# Designing a binder for a TerB family protein

A phenylalanine sits on a helix of our target, in a patch of leucines bordered by lysines. That patch is today's binding site, and the target is a TerB family tellurite resistance protein from Ignavibacteria.

Here is the target: MAFTLLDKSNYLKGLLIIARKDNHLADSEKNILKSIAEKLGFASDFYEETIKNLLGNKHIKDEPIKFSNEKIAASFISDGLKLAFSDKKIHDAEIDWLKTTAVKNSLEEDWFNKELDKIGKESNLSLKSDPTLLSII

And here is our starting minibinder, 82 residues long: NKEEIKKKLKKIKKLLKKIKDLLKKYGSAEELLEFVFIFSFIKDMVESGDIDDEEYLEKQIEKLEKIIEKIEKEIEKIEAAQ

Here is the predicted structure of the unmutated complex.
């Protein structure tokens, strides 16, 4: 799949928006973010410095994201849900933001609810899964 | 202050449009990934329209001007390779 540079940027940005909503960065969240950032092509020193600067920045807005392609958006929603479930504490703000972002990308709400249920069940069974991004590269 | 904030936001919007046009033309160059990432955060801030921190806006103008400078250097390399 051909990601634009803006798609790659928005993918990592969206995951950072999710990660900063619960005001912590658990090891599971760090691992997911690192894997995805590396696959998207971000240098590790750039990504780590950028995360440090973003978590406390009051001027950064948490706007929903638009991707160039629904397949990329679907992958992002799945990885966002995996990130949100990674510490087994689900916040309504994370789910609401992901749902709004899915709708912005023309994904069906029924699809979102099924994906939420699927990934929630995977988390309850303590199943580890690869980032969805890897299935569409 | 309100007037200075308006002037800085207008300048930021002009710089963002220039970057957008450059990226549309040259946006497959992987060397630009980090600049696209920074650009997207500044774009969201400006589109929200509720920033009243003049010093922060000036810092974003400086970042955008540096991004444009680096993009223009990459374009020189691309054009020289043709």
């Amino acid at each position: 799949m051909a990601f634009t540079l803006l798609d790659k940027s928005n993918y990592l940005k969206g995951l950072l928006i999710i990660a900063r909503k619960d005001n912590h960065l658990a090891d599971s969240e760090k691992n997911i973010l690192k894997s995805i950032a590396e696959k998207l092509g971000f240098a590790s020193d750039f990504y780590e410095e950028t995360i440090k600067n973003l978590l406390g920045n009051k001027h950064i807005k948490d706007e929903p994201i638009k991707f160039s392609n629904e397949k990329i958006a679907a992958s992002f929603i799945s990885d966002g849900l995996k990130l949100a479930f990674s510490d087994k504490k689900i916040h309504d703000a994370e789910i609401d933001w992901l749902k709004t972002t899915a709708v912005k990308n023309s994904l069906e709400e029924d699809w979102f609810n099924k994906e939420l249920d699927k990934i929630g069940k995977e988390s309850n069974l303590s199943l580890k899964s690869d980032p969805t991004l890897l299935s569409i590269i | 202050n309100k007037e200075e904030i308006k002037k800085k936001l207008k300048k930021i919007k002009k710089l963002l449009k220039k970057i957008k046009d450059l990226l549309k033309k040259y946006g497959s160059a992987e060397e630009l990934l980090e600049f696209v990432f920074i650009f997207s955060f500044i774009k969201d801030m400006v589109e929200s329209g509720d920033i009243d921190d003049e010093e922060y806006l000036e810092k974003q103008i400086e970042k955008l001007e540096k991004i444009i400078e680096k993009i223009e250097k990459e374009i020189e390399k691309i054009e020289a390779a043709q």

Every structure and outcome I describe is computed, from a predicted model evaluated at the interface, and none is measured.

That phenylalanine is the target's Phe46. The binder lays its second helix across the patch, with Leu33, Val36 and Phe37 making hydrophobic contacts, while Glu30, Asp44 and Asp50 pair with target lysines. Each variant is compared with the parent, the best design so far, and its swaps carry forward only if it comes out ahead.

## The face of helix 2

We begin with L32N/F37P. Relative to the parent, it is predicted to bind far worse, and no reliable pose emerges. Binder Leu32 only grazes target Leu5, but Phe37 nestles among the target's Ser9, Leu12, Lys13, Leu16, Phe42, Phe46 and Thr50. Proline removes that ring and can kink a helix, so I suspect it, though the swaps come together.

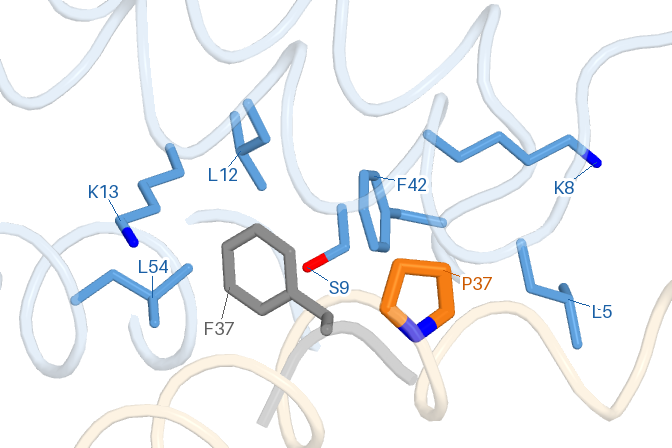
F37P near target Leu12, Lys13 and Phe42, with the old side chain gray, the new one orange and target residues blue. Here and below, any dashes link polar atoms that lie close in one sampled model; the text follows the consensus of the predictions, so the two can differ.

Computationally, the binder carrying E34P/S40E binds comparably to the parent, which we keep. Proline rests against target Phe46 as the glutamate does. Binder position 40 trades faint contact with target Ser9 and Lys13 for packing on Leu6. The swaps may both be neutral, or they may cancel.

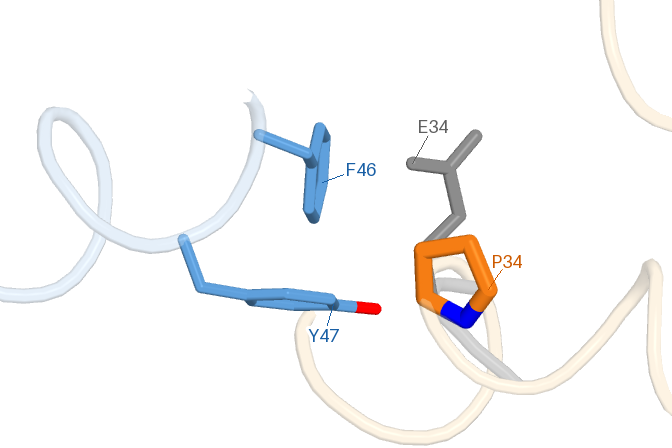
E34P beside target Phe46 and Tyr47.

Make K20E/F41N, and the binder is predicted to bind more readily, giving us a new parent. Binder position 20, on helix 1, has no lasting target contact either way. Binder Phe41 lies against target Lys13, Leu54 and Ile60, while asparagine keeps only Lys13. Perhaps a smaller polar group suits this edge, or the added negative charge suits a lysine-rich site. Neither swap is isolated.

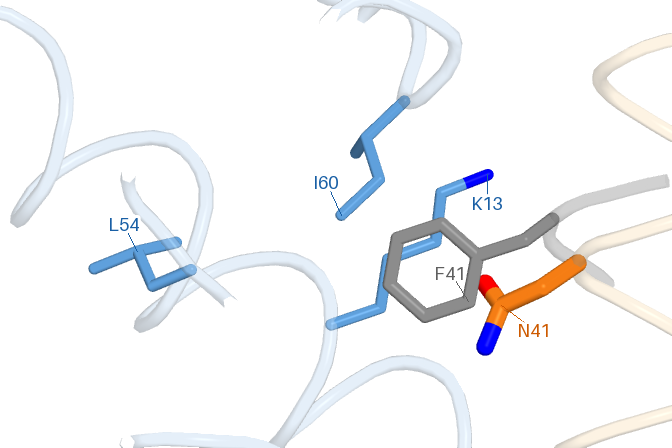
F41N with target Lys13, Leu54 and Ile60.

The L33Y variant is expected to engage the target far less strongly than the parent. Binder Leu33 fits among target Leu5, Lys8, Gly41 and Phe42, and with tyrosine the model finds no convincing placement. The long ring and its hydroxyl probably demand more room than this niche offers.

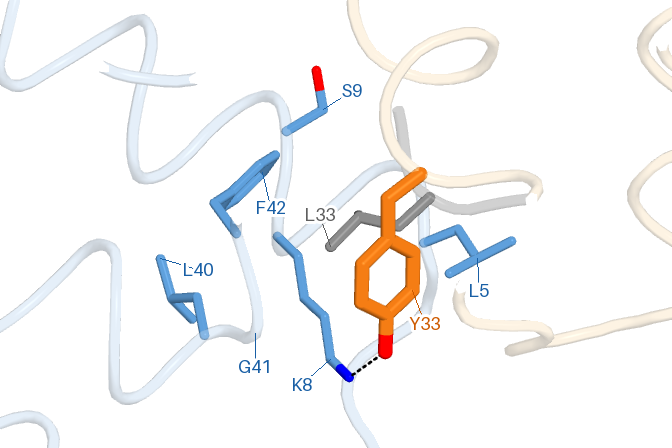
L33Y among target Leu5, Lys8, Gly41 and Phe42.

Consider D44E/E72K. Predicted affinity rises, and this becomes the parent. Binder Glu44 keeps the salt bridge to target Lys13 with a longer reach, while position 72, on helix 3, stays off the target. Elsewhere, binder Asp50 gains a hydrogen bond to target His59, though Glu34 loses one to the backbone of target Ala43. Extra reach may let the helix settle differently, but the credit belongs to the pair.

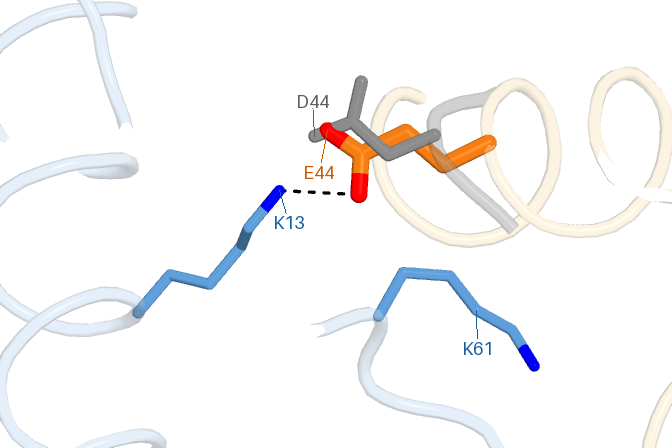
D44E with target Lys13 and Lys61.

Now take E34P alone. Relative to this parent, it is predicted to bind worse. The contact with target Phe46 survives, but binder Asp50 loses its bond to target His59 amid other shifts. Proline may strain the helix, a cost that S40E or the earlier parent could have masked.

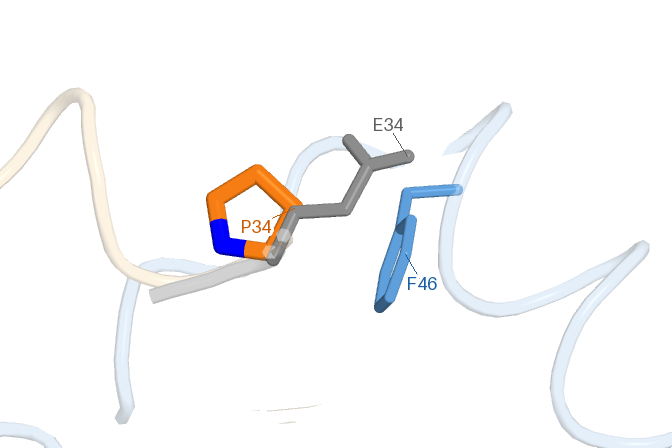
E34P against target Phe46.

## The flanks and helix 3

In the computation, F39K compares unfavorably with the parent. Neither side chain at binder position 39 holds a target contact. Elsewhere, binder Met45 loses its packing on target His59, while new polar contacts form. The phenylalanine may support the binder's own fold, but the contacts leave the cause unclear.

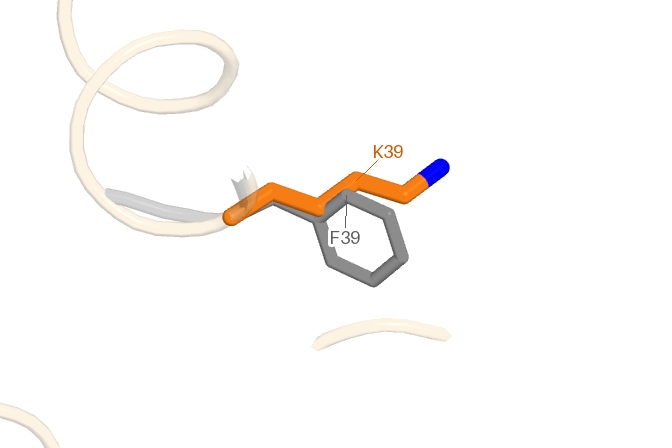
F39K, with no target residue close enough to draw.

With E30Q/N41G, the binder is predicted to bind far less readily, and its placement becomes uncertain. In this parent, binder Glu30 touches target Ala43, and Asn41 hydrogen-bonds to the backbone of target His59. Glycine cannot supply that side-chain bond and tends to loosen helices, though the lost charge may matter too.

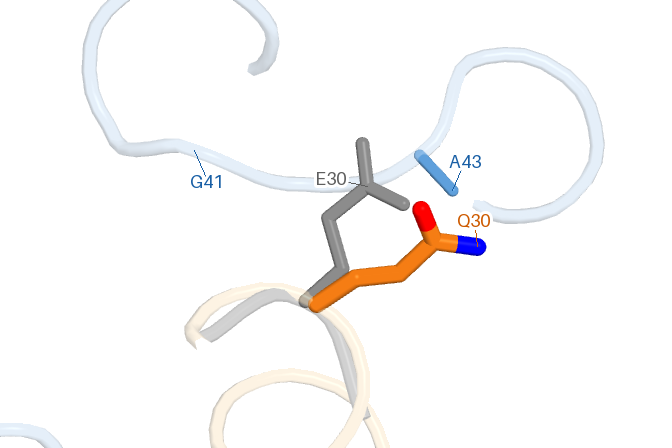
E30Q near target Gly41 and Ala43, with the variant laid onto the earlier design's pose.

The K63L variant engages the target less strongly than the parent in the prediction. Binder Lys63 reaches from helix 3 to form a salt bridge with target Glu49, and leucine finds no steady partner. That charge pair appears to be useful.

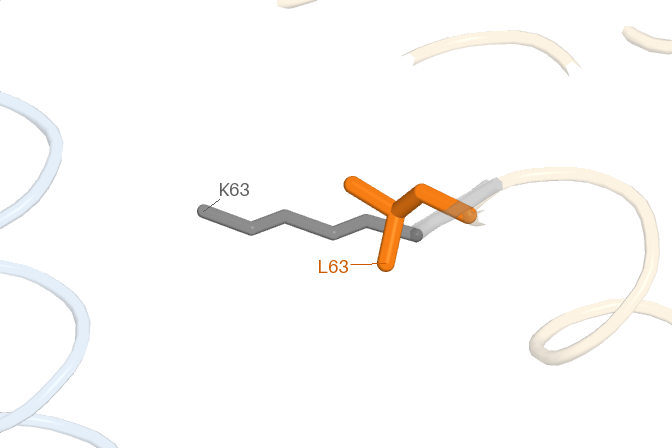
K63L, with the old binder laid onto the new pose and no target residue close enough to draw.

Consider S28L. Computed affinity goes up, and we adopt it as the parent. Binder position 28 has no steady target contact before or after. Yet binder Glu30 now pairs with target Lys8, and Glu34 gains packing on target Phe42 and a bond to the Ala43 backbone. I infer an indirect effect, perhaps leucine steadying helix 2. Those contacts cannot be the whole explanation, since they also appear with K63L.

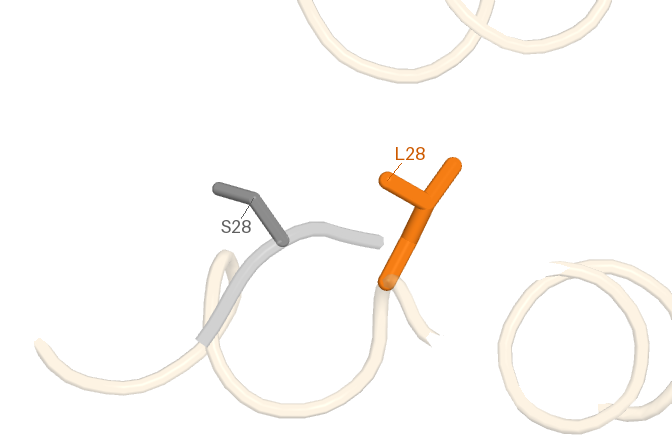
S28L, with no target residue near enough to show.

## The loop and the charged rim

Relative to the parent, I38A/D50E is expected to bind far worse, with no dependable pose. Binder Ile38 packs against target Phe46, and alanine would leave a gap. In the binder's loop, Asp50 hydrogen-bonds to target His59 and pairs with Lys61, a geometry that a longer acid might upset. Either swap could be responsible.

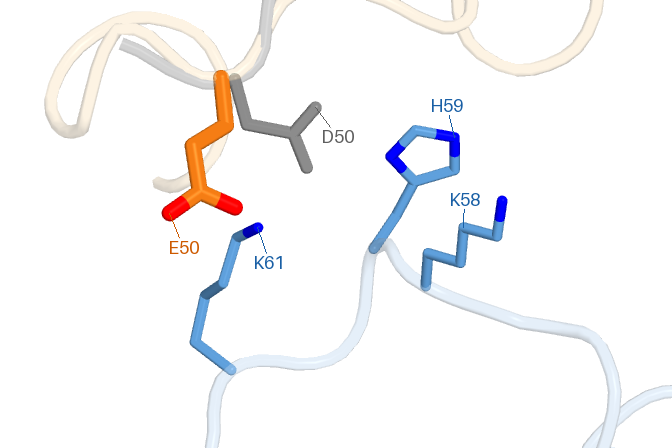
D50E near target Lys58, His59 and Lys61, with the variant laid onto the earlier design's pose.

Computationally, the binder carrying E30M falls short of the parent. The salt bridge to target Lys8 disappears, and methionine makes no lasting contact in its place. This single swap suggests that the position favors an acid.

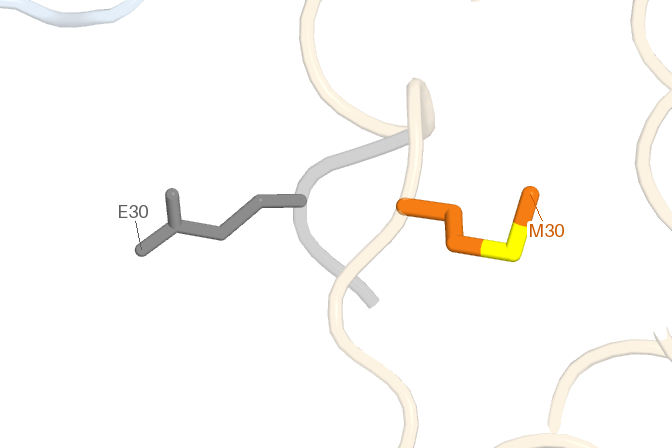
E30M, with the old binder laid onto the new pose and no target residue close enough to draw.

Introduce A29K, and the binder is expected to bind far less readily. Both side chains only brush target Leu5, but farther along, binder Asn41 and Asp50 lose their hydrogen bonds to target His59, and Phe37 loses target Leu16. A bulky cation may nudge the helix, although the local contacts do not explain so large a drop.

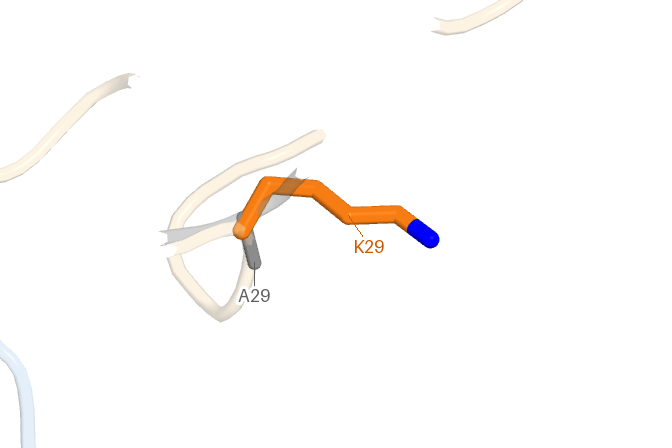
A29K, with no target residue within drawing range.

The E30R/E44K variant is predicted to engage the target far less strongly than the parent. Reversing these binder charges removes the salt bridges to target Lys8 and Lys13. Arg30 settles against target Ala43 and Lys44 finds target Glu63, but that apparently cannot make up for bringing positive charges toward a positive rim.

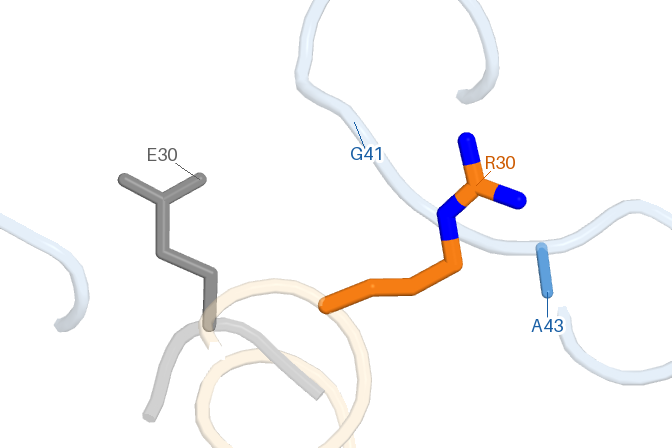
E30R near target Gly41 and Ala43, with the old binder laid onto the new pose.

Consider E30Q/S48L. Modelled affinity is lowered. Binder Leu48 packs on target Lys61 and Glu63, where serine hardly reaches Lys61. But Gln30 gives up the Lys8 salt bridge for contact with target Ala43, and binder Glu34 loses its Phe42 contact and backbone bond. This fits a preference for acid at position 30, while the leucine's own effect stays unknown.

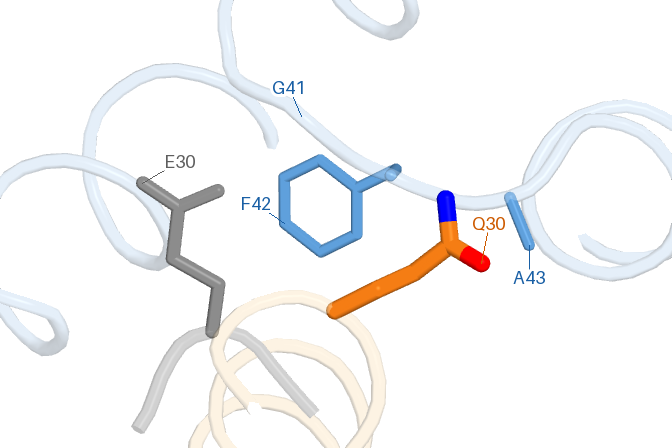
E30Q near target Gly41, Phe42 and Ala43, with the old binder laid onto the new pose.

## Around the target's phenylalanines

Relative to the parent, F37L is predicted to bind far worse. Binder Leu37 still meets target Leu12, Phe42 and Phe46, and its backbone hydrogen-bonds to Ser9, but it no longer reaches Lys13 or Leu16. Being hydrophobic seems insufficient here: the pocket apparently needs the ring's breadth.

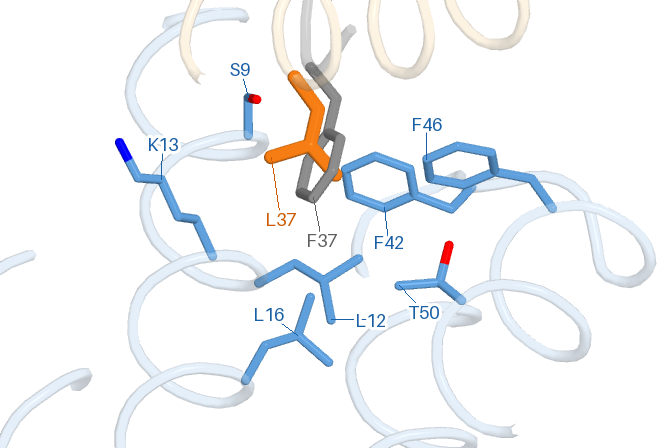
F37L among target Ser9, Leu12, Lys13, Leu16, Phe42 and Phe46.

Computationally, E34M/M45H compares very unfavorably with the parent and yields no trustworthy pose. Methionine lacks the carboxylate with which binder Glu34 can bond to the backbone of target Ala43. Histidine replaces the flexible binder Met45 that lies against target His59. Both changes could hurt, and we cannot separate them.

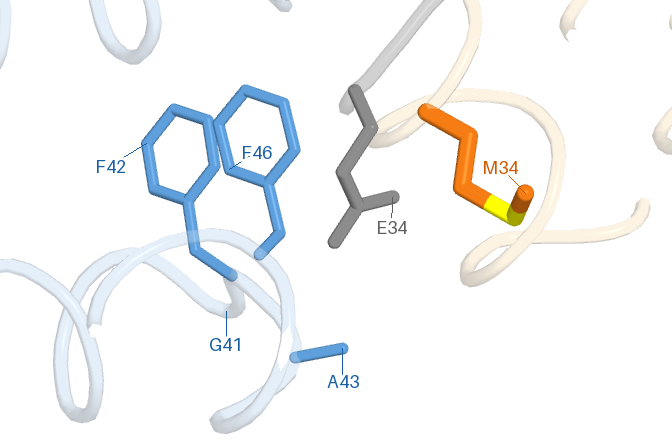
E34M near target Phe42, Ala43 and Phe46, with the variant laid onto the earlier design's pose.

With E34Y/F37L, the binder is predicted to bind far less readily, and its position is unresolved. Tyrosine replaces the glutamate lying against target Phe42 and Phe46, while leucine again shrinks the central side chain. F37L is costly alone, so we can say only that a neighboring ring does not rescue it.

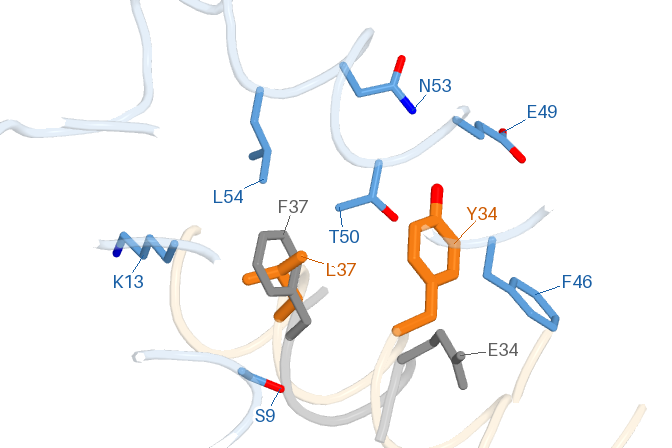
E34Y/F37L with target Ser9, Lys13, Phe46 and Thr50.

## What the target wants

The best design carries K20E/S28L/F41N/D44E/E72K. It is predicted to bind far better than the start, with a confidently modelled interface.

Its sequence is: NKEEIKKKLKKIKKLLKKIEDLLKKYGLAEELLEFVFIFSNIKEMVESGDIDDEEYLEKQIEKLEKIIEKIKKEIEKIEAAQ

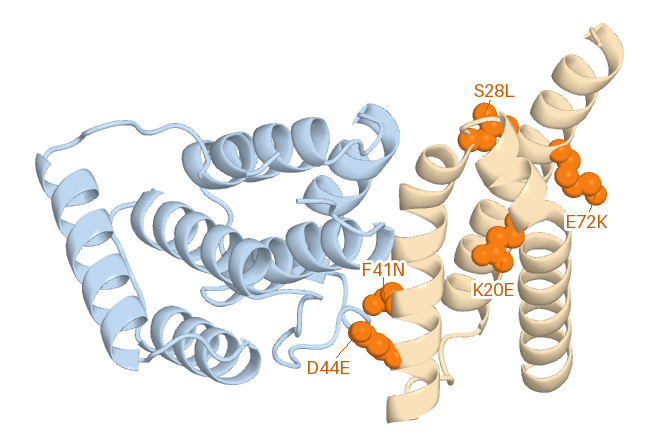
The whole final complex, with the target pale blue, the binder pale orange and side chains that differ from the start as orange spheres.

The predictions favor a closely fitted hydrophobic center on the binder: Phe37's ring in the pocket formed by target Leu12, Leu16, Phe42 and Phe46, and the smaller Leu33 beside it. Binder Val36 and Ile38 extend that surface, though neither is tested alone.

Around it, they favor complementary charge: binder acids at 30, 44 and 50 facing target Lys8, Lys13 and Lys61, and binder Lys63 facing target Glu49. The best design also uses Glu34 and Asn41 to bond to the target backbone, and gathers Met45, Asp50, Asp53 and Tyr56 around target His59.

Away from direct contact, they favor leucine at binder position 28 and keeping Ala29 and Phe39. They argue against shrinking Phe37, enlarging Leu33, placing proline in helix 2, and turning the binder's rim acids neutral or positive.